Side-chain replacements in an antibody Fv modelled against a bacterial peptidoglycan DD-metalloendopeptidase family protein

The target, a bacterial peptidoglycan DD-metalloendopeptidase family protein or possibly one domain of it: MRSPSKWAVIAALATTAFLSGLALPTTATNATNSIGAPVWMSPLPGERPLLTGFHPQAKRGSGAPHATHMGVDFLATFGEEIRAPIDGVISFAGTVNEMPIVVLTHHDQLVLRRTTYLPATTDFAIGYPVMQGVNFARVAPRFHCARPCLHWGERIGARYANPMKHLGQAVLLPRFS

The starting Fv: VH: QVQLVQSGAEVKKPGSSVKVSCKASGGSISSLIISWVRQAPGQGLEWMGWILSIIGSTNYAQKFQGRVIITADESSNTAYMELNSLKSEDTAVYYCAKIDNRPSSKGGYEYWYGLDIWGQGTMVTVSS VL: DIVLTQTPLSLPVSLGDQASISCRSSQSVDNSDGRTYFHWYLQKPGQSPKLLIYKTSNRFSGVPDRFSGSGSGTDFTLKISRVEAEDLGVYFCSQSTSSMRDTFGAGTKLELK

Predicted complex (target, then binder):
């Protein structure tokens, strides 16, 4: 977004950190909330229709390929750039079952978090670090949906999670029981 | 450089289940496509399914759909194949194998789908 | 499902002979991208299968140049220019569909005589 502190700090720190060497612990490229947790960006800019939502049917995950939907599908256009929702590393890129797939691994200190993008290709090498908001991949000219779309998935360890929960689900009123 | 080492032989009764393990070394199981193939005594090779655990993707042969579960545990670097409702015709050697892949000049991998690294095999005998 | 038919099922040879094994698929295994995921394996007694030839004609690492593969569409051939004792065993052809679903031929036993 347009917050001068977010972009200016992220660009300056990320450039210095990545170019200075392996011993730098700084990961200040993510925007953070008041407790220091990263604030996610949508992988596609602008308002996007959600074509298919997350199916919470973990018991059928790996055994029901066409009935399982373990992410969300955004309306997209072929060739459109995909940006990192939070800092990550490209940990997989390849065409599997004729579907091009890119995976980011996110170092969320205590958890192994991965996000999955399909149909997607990248020109970056496996292992390349990507800062939040930086374009790292493109929507490939393949059909995952009946219309051009981007599937966005999240896994924490082996568990599927709904990535939409990171995108502005703020509750503005006090919580009541 | 990748190696696959499987669990030992098992004797099972009809109607029970078996879970065969396949431990990888020299590479991370999460980024490997691990295929399972069986061979009944004196018979040919029969593909059962595969897993790519970094994305949580599996694919099963139609013959085994509903009876086979293929999983992976990244912390132990081990893949598993579980076959349920065993019958005497399930007596076979069960292999895990890695699908061949090569780095692409445009980043990522090219898959040639040959099985380039095989485990040693696990004999499963189903008898009453 | 794609059925692979190997011929012959048994191939007796003398050492030094040329050997030829055919594999025919029930439908074309060429993909629309121009790739063919057709492979050959050798299984020696008591061992796991080993990849011999991948993508029709490419020798896997460590495979001697006396092995060659060829073919396209539905017809594939493995040739051994001079059979050695270490080449004896069962040869399997294999294909993978674009959805990575494999099928195998029934095998050809290469044996002496």
């Amino acid at each position: 977004m347009r917050s001068p502190s977010k972009w200016a700090v992220i660009a300056a720190l990320a450039t210095t950190a990545f170019l200075s060497g392996l011993a730098l612990p700084t990961t200040a490229t993510n925007a953070t909330n008041s407790i220091g947790a990263p604030v996610w960006m949508s992988p596609l800019p602008g308002e996007r229709p959600l074509l298919t939502g997350f199916h919470p049917q973990a018991k059928r995950g790996s055994g029901a390929p066409h009935a399982t939907h373990m992410g969300v599908d955004f309306l997209a256009t072929f060739g459109e750039e995909i940006r990192a929702p939070i800092d990550g590393v490209i940990s997989f890129a390849g065409t599997v079952n004729e579907m091009p797939i890119v995976v980011l691994t996110h170092h969320d200190q205590l958890v192994l978090r991965r996000t999955t993008y399909l149909p997607a290709t990248t020109d970056f090498a496996i292992g390349y670090p990507v800062m939040q908001g930086v374009n790292f991949a493109r929507v490939a000219p393949r059909f995952h949906c009946a219309r051009p779309c981007l599937h966005w998935g999240e896994r924490i360890g082996a568990r599927y999670a709904n990535p939409m929960k990171h995108l502005g689900q703020a509750v503005l009123l006090p919580r009541f029981s | 450089q990748v190696q696959l080492v499987q669990s030992g032989a098992e004797v099972k009764k009809p109607g029970s289940s078996v879970k065969v393990s396949c431990k990888a070394s020299g590479g991370s199981i999460s980024s490997l496509i691990i295929s399972w193939v069986r061979q009944a005594p004196g018979q040919g090779l029969e593909w059962m399914g595969w897993i790519l655990s970094i994305i949580g993707s599996t694919n099963y042969a139609q013959k085994f759909q509903g009876r086979v579960i293929i999983t992976a545990d990244e912390s132990s670097n081990t893949a598993y194949m579980e076959l349920n409702s065993l019958k005497s015709e399930d007596t076979a050697v069960y292999y895990c194998a890695k699908i061949d892949n090569r780095p692409s000049s445009k980043g990522g991998y090219e898959y040639w789908y040959g099985l380039d690294i095989w485990g040693q095999g696990t004999m499963v005998t189903v008898s009453s | 499902d794609i059925v692979l038919t190997q011929t012959p099922l048994s191939l007796p040879v003398s050492l030094g002979d040329q050997a030829s094994i055919s594999c025919r698929s029930s439908q074309s295994v060429d993909n629309s991208d121009g790739r063919t995921y057709f492979h050959w394996y050798l299984q020696k007694p008591g061992q796991s299968p080993k990849l011999l030839i991948y993508k029709t004609s490419n020798r896997f690492s460590g495979v001697p140049d006396r092995f060659s593969g060829s073919g396209s569409g539905t017809d594939f051939t493995l040739k051994i220019s001079r059979v050695e004792a270490e080449d004896l065993g069962v040869y399997f052809c294999s294909q993978s569909t674009s959805s990575m679903r494999d099928t195998f031929g029934a095998g050809t036993k290469l044996e002496l005589k």

Binder residues are marked HC (heavy chain) or LC (light chain), and unmarked residues belong to the target. Numbering is sequential along each chain. All structures and outcomes here are computational predictions, not assay results.

The site is built around strands carrying the hydrophobic F92, V96 and I101 and the basic R114 and R155, with loops alongside. At the start, HC L52, HC I54 and HC I55 of CDR-H2 cover the hydrophobic patch, and the backbone of that loop hydrogen-bonds to R155 and Y160. HC E74 in the framework forms a salt bridge with R114. In CDR-H3, HC Y109 pairs backbone to backbone with A93, and HC Y111 lies against F92 and V96. LC M100 rests on V96 and N97.

1. LC D33Y strengthens predicted binding to the target. The CDR-L1 aspartate has no lasting contact, whereas the tyrosine lies against E98 and R142. Nearby, LC R35 gains a salt bridge with E98, though it also approaches the like charge of R142. The ring probably supplies useful surface, and removing a carboxylate near E98 may help too. This variant becomes the running best.

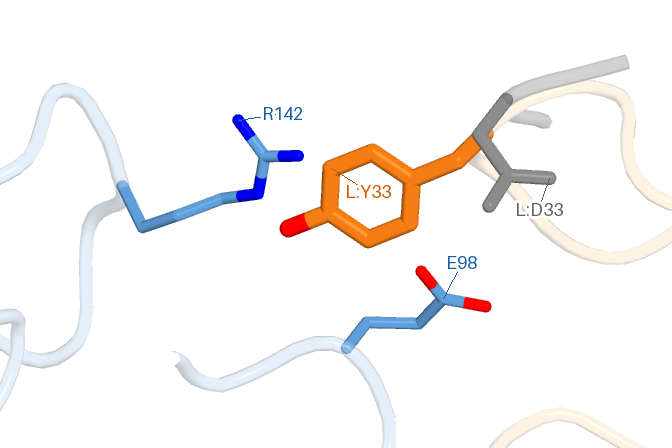
LC D33Y beside E98 and R142, with the old binder laid onto the new pose; in close-ups the old side chain is gray, the new one orange and target residues blue. These views use one predicted model apiece and draw its polar contacts as dashes; the text counts only contacts that most of the models share.

2. In the HC I55L + HC P103L + HC W112F variant, the binder's modelled hold on the target is stronger. HC L55 keeps the isoleucine's contact with I101, and its backbone bonds to R155 and Y160. The two CDR-H3 positions make no stable contact before or after, while HC Y109 gains one with F92. No single replacement can take the credit, and all three are carried forward.

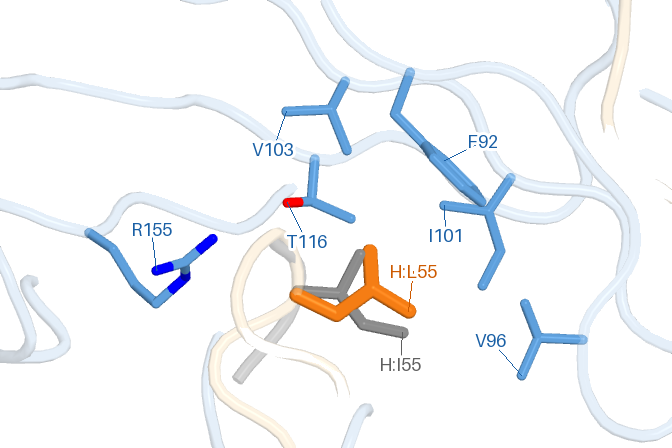
HC I55L with F92, V96, I101 and R155.

3. HC L52G + HC L55Y + LC R35K is predicted to be far worse. No reliable pose emerges. Previously HC L52 touched V96, HC L55 touched I101 and LC R35 paired with E98. Stripping one CDR-H2 side chain while enlarging another could spoil the hydrophobic fit, but the three effects cannot be separated.

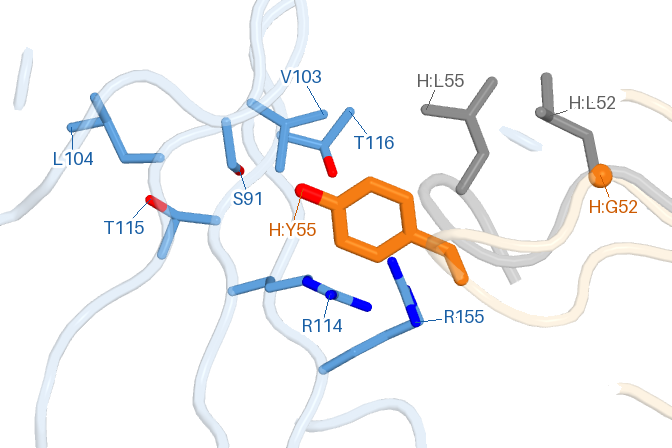
HC L55Y and HC L52G near V103, R114, T116 and R155, with the variant laid onto the earlier pose.

4. Per the model, HC Y111I probably impairs recognition of the target. The tyrosine spans F92 and V96, but isoleucine reaches only V96. The pose shifts: HC L52 moves from V96 to F92, HC S31 leaves F92, and HC Y109 loses a backbone bond to T95. This CDR-H3 position seems to need the ring's reach, which hydrophobicity alone does not replace.

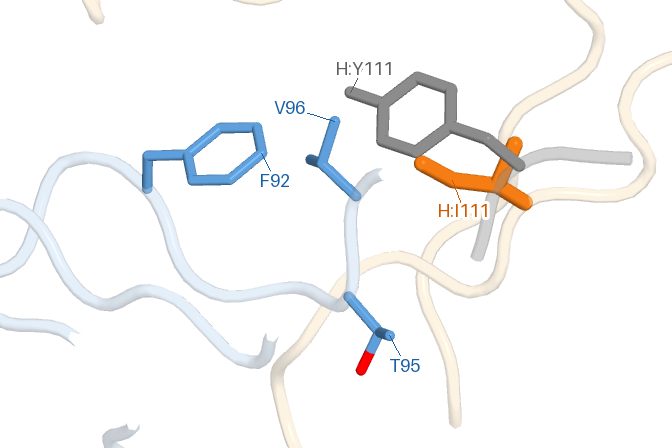
HC Y111I with F92, T95 and V96.

5. With HC S57N, binding to the target drops, per the model. The CDR-H2 serine only grazes Y160, and the asparagine finds no steady partner. Across the interface, LC M100 leaves V96 and N97, while LC S99 gains a hydrogen bond to N97. The local contacts do not explain the loss.

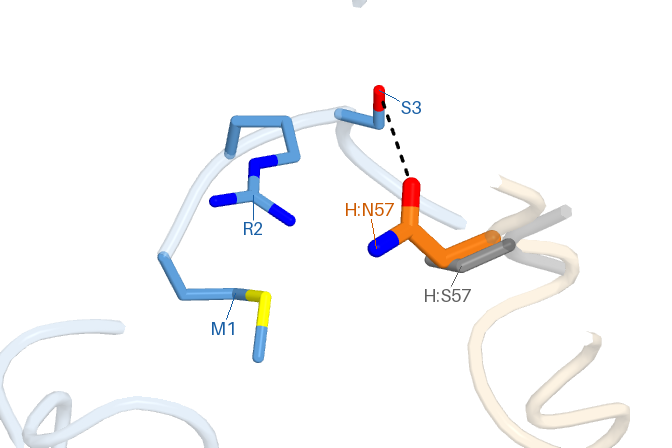
HC S57N with the target's M1, R2 and S3.

6. HC L52I + HC G108I + LC N31K greatly weakens predicted binding. HC I52 still meets V96, but HC I108 loses the glycine's faint contact with A93 and G94, and LC K31 loses the asparagine's hydrogen bond to E98. The pose shifts, and LC R35 no longer lies against E98. Blame is uncertain, but a positive charge near this glutamate does not guarantee a salt bridge.

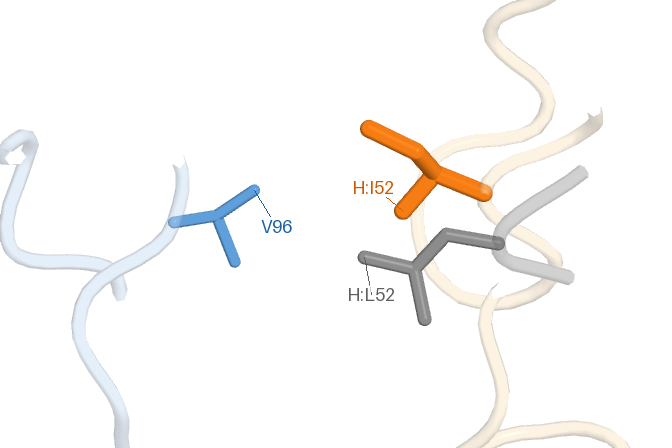
HC L52I beside V96.

7. In the HC Y109L + LC R35E + LC Y37Q variant, the computed hold on the target is weaker. HC L109 keeps F92 and the backbone bonds to A93 and T95 but loses I126. In CDR-L1, LC E35 replaces the salt bridge to E98 with a like-charge encounter, and LC Q37 gives up a hydrogen bond to the same residue. The charge reversal is the likeliest cause, though it is not tested alone.

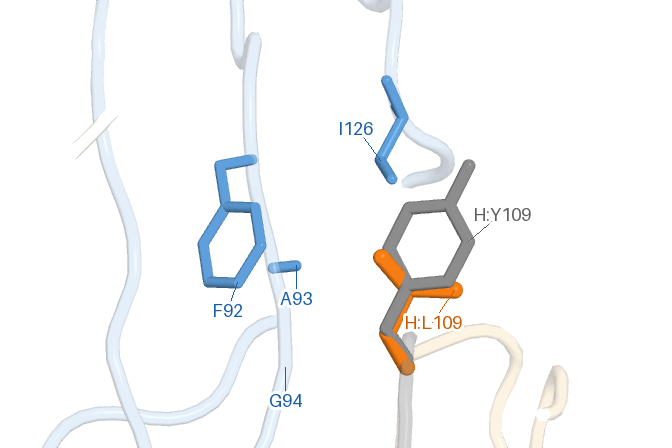
HC Y109L with F92, A93, G94 and I126.

8. HC S53V + HC L55I + HC Y109W makes no real difference to the prediction, and the running best stands. The pose shifts, and HC V53 makes a backbone bond to R155, which the serine only brushed. HC I55 repeats the leucine's contacts. HC W109 loses I126 but keeps F92 and the bonds to A93 and T95. Main-chain bonds need no particular side chain, which may explain the tolerance.

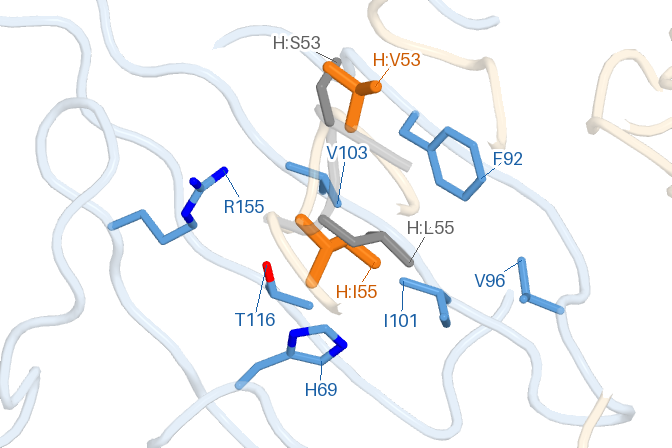
HC L55I and HC S53V near F92, V96, I101 and R155.

9. Per the model, LC Y37F probably leaves recognition of the target intact. Removing the hydroxyl removes a hydrogen bond to E98, and the ring only skims that residue. The bond seems dispensable here, perhaps because E98 has other partners. The running best keeps its tyrosine.

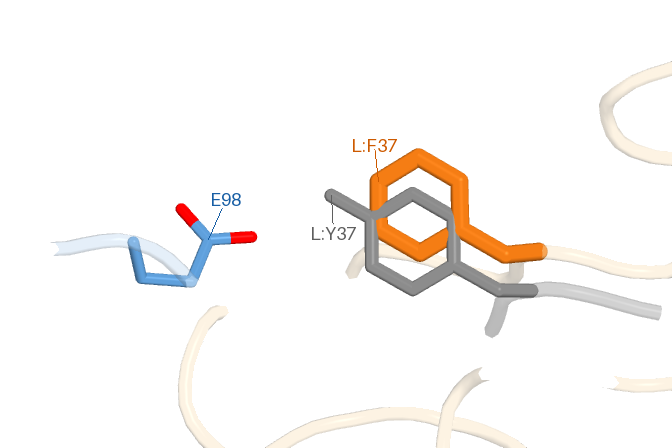
LC Y37F beside E98.

10. With HC T58M + LC M100K, modelled binding holds steady. HC position 58 makes no lasting contact with either side chain. In CDR-L3, the lysine gives up the methionine's contacts with V96 and N97, which suggests that they contribute little. Neither replacement is kept.

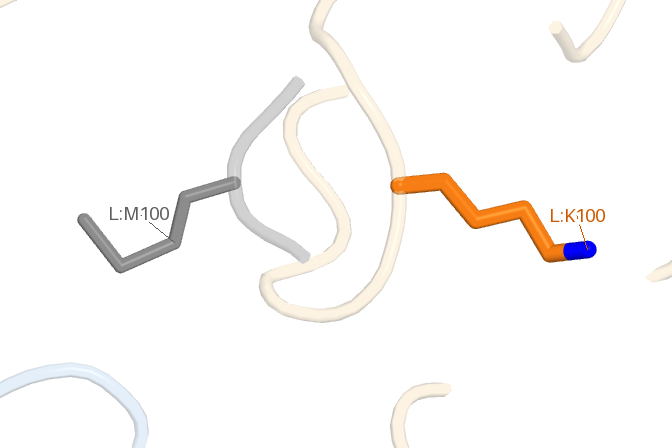
LC M100K, with the old binder laid onto the new pose and no target residue close enough to draw.

11. HC I54R + LC R35Y greatly weakens predicted binding. HC I54 sat against F92 and R114 with a backbone bond to R155, and LC R35 paired with E98. The Fv now docks differently: HC R54 meets M131 and forms a salt bridge with D87, while LC Y35 bonds to E81 and R138. An arginine probably fits poorly beside R114 and R155, and the E98 salt bridge is gone as well. The new contacts do not compensate.

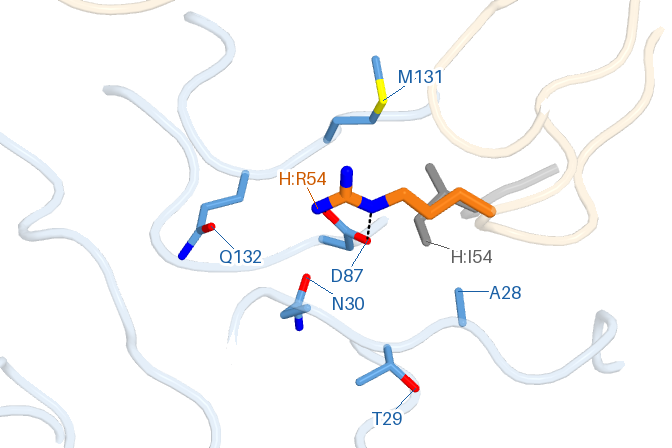
HC I54R near D87, M131 and Q132, with the old binder laid onto the new pose.

12. In the HC S31Y + HC G56N + HC Y113F variant, the predicted hold is far weaker. The model cannot place the Fv with confidence. Before, HC S31 in CDR-H1 touched F92, the HC G56 backbone bonded to Y160, and HC Y113 bonded to the N97 backbone. Crowding at F92, loss of glycine's conformational freedom or the missing hydroxyl could each contribute.

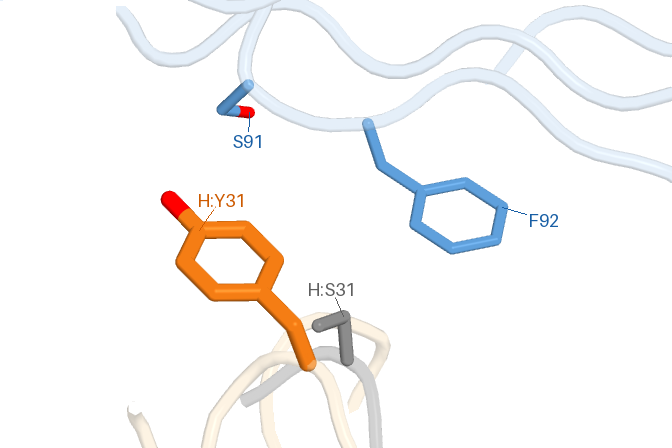
HC S31Y near S91 and F92, with the variant laid onto the earlier pose.

13. LC N31I is predicted to be worse. The asparagine hydrogen-bonds to E98, whereas isoleucine cannot and hardly reaches it. LC R35 is no longer close to R142, but that does not offset the loss. Since lysine also missed E98 in variant 6, a short polar donor seems best suited here.

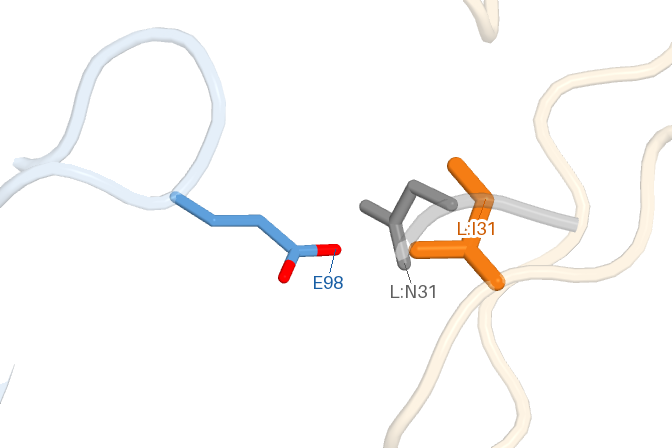
LC N31I beside E98, with the old binder laid onto the new pose.

14. Per the model, HC L55K probably impairs recognition severely. The leucine rests on I101 with its backbone tied to R155 and Y160, and with lysine no convincing pose is found. The likely problem is a positive charge in a hydrophobic spot next to R155. Leucine and isoleucine are both accommodated here, while tyrosine appears only in the much poorer variant 3.

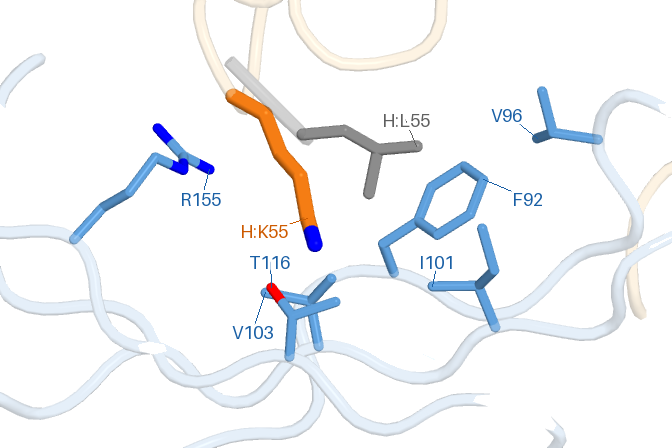
HC L55K near F92, V96, I101 and R155, with the variant laid onto the earlier pose.

15. With HC S105P + HC Y111D + LC Y33F, computed binding drops. HC position 105 stays out of contact, and LC F33 still lies against E98 and R142. HC D111 trades the ring's contacts with F92 and V96 for hydrogen bonds to T95, and the pose shifts. Losing that ring is the natural suspect, as in variant 4, though it is not isolated here.

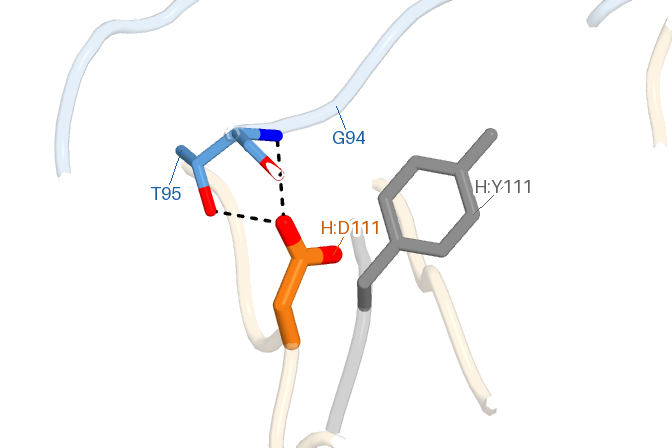
HC Y111D with G94 and T95, with the old binder laid onto the new pose.

16. HC T58K + HC G107S strengthens predicted binding. Neither new side chain has a steady contact, and the old residues offered only a graze between HC G107 and I126. The pose shifts: HC S31 swaps F92 for a bond to the S91 backbone, HC L52 moves from V96 to F92, HC I54 gains V103, and HC Y109 leaves F92. The same changes accompany the weaker variant 15, so they do not explain the gain. Both replacements join the running best.

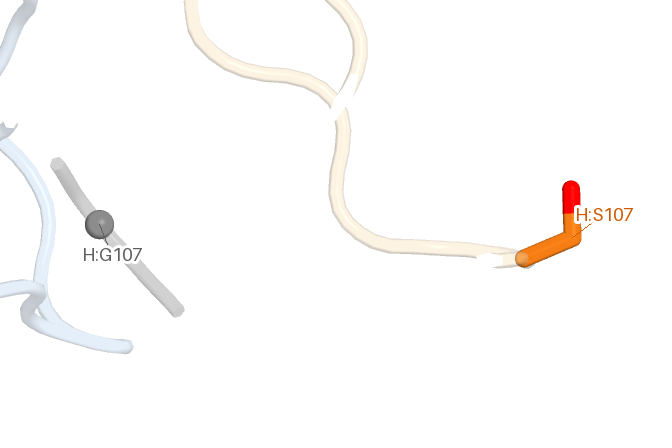
HC G107S, with the old binder laid onto the new pose and no target residue close enough to draw.

17. In the HC R102L + LC N31R + LC Y37F variant, the modelled hold is weaker. HC position 102 exchanges a marginal contact with T95 for one with A93. LC R31 and LC F37 both lose hydrogen bonds to E98, although the ring still touches it. LC S98 and HC Y111 gain bonds to E98, but HC Y111 loses its bond to that residue's backbone, and HC Y109 leaves A140 and P141. Variants 9 and 13 point toward LC N31R as the cause, without proving it.

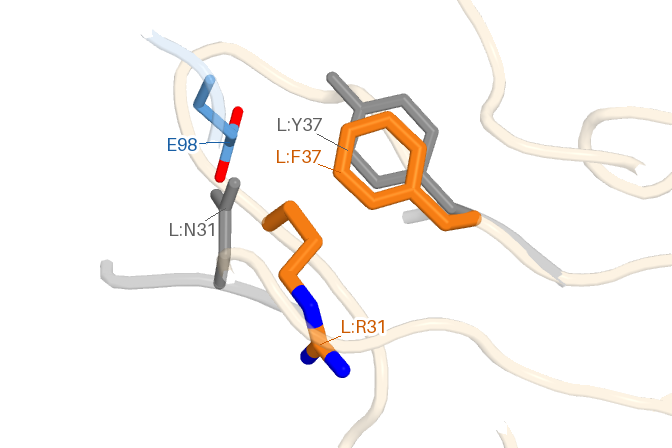
LC Y37F and LC N31R beside E98, with the old binder laid onto the new pose.

The best design overall is variant 16, which carries HC I55L + HC T58K + HC P103L + HC G107S + HC W112F + LC D33Y. It is predicted to bind far better than the start, with a confidently modelled interface.

Its sequence: VH: QVQLVQSGAEVKKPGSSVKVSCKASGGSISSLIISWVRQAPGQGLEWMGWILSILGSKNYAQKFQGRVIITADESSNTAYMELNSLKSEDTAVYYCAKIDNRLSSKSGYEYFYGLDIWGQGTMVTVSS VL: DIVLTQTPLSLPVSLGDQASISCRSSQSVDNSYGRTYFHWYLQKPGQSPKLLIYKTSNRFSGVPDRFSGSGSGTDFTLKISRVEAEDLGVYFCSQSTSSMRDTFGAGTKLELK

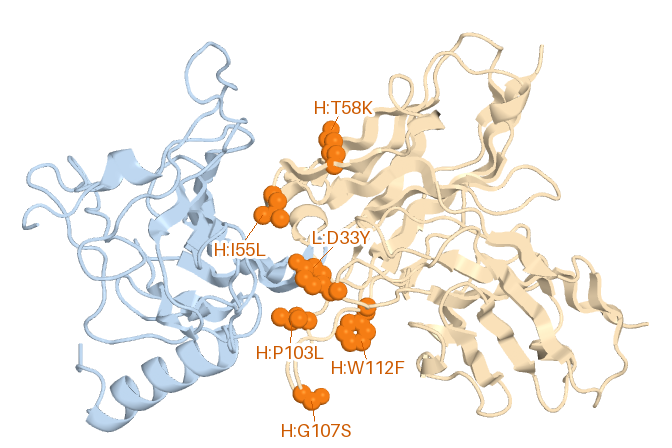
The final complex, with the target pale blue, the binder pale orange and side chains that differ from the start as orange spheres.

On the hydrophobic strands, the predictions favor aliphatic CDR-H2 side chains: HC L52 against F92, HC I54 against F92 and V103, and leucine or isoleucine at HC position 55 against I101. Backbone bonds to R155 and Y160 and the HC E74 salt bridge with R114 frame this patch.

In CDR-H3, they favor an aromatic ring at HC position 111. In the final model, HC Y111 and HC Y113 engage T95 and the E98 backbone, HC L103 and HC Y109 cover P100 and T121, and HC Y109 also reaches A140 and P141.

Around E98, they favor the short donor LC N31, the positive LC R35 and the ring of LC Y33 against neighboring R142. The LC Y37 hydroxyl and the LC M100 contacts appear to matter less.

The clearest replacements to avoid are lysine at HC position 55, isoleucine at HC position 111 or LC position 31, and asparagine at HC position 57. Arginine at HC position 54 and an acid at LC position 35 also look unfavorable, though both appear only in combinations.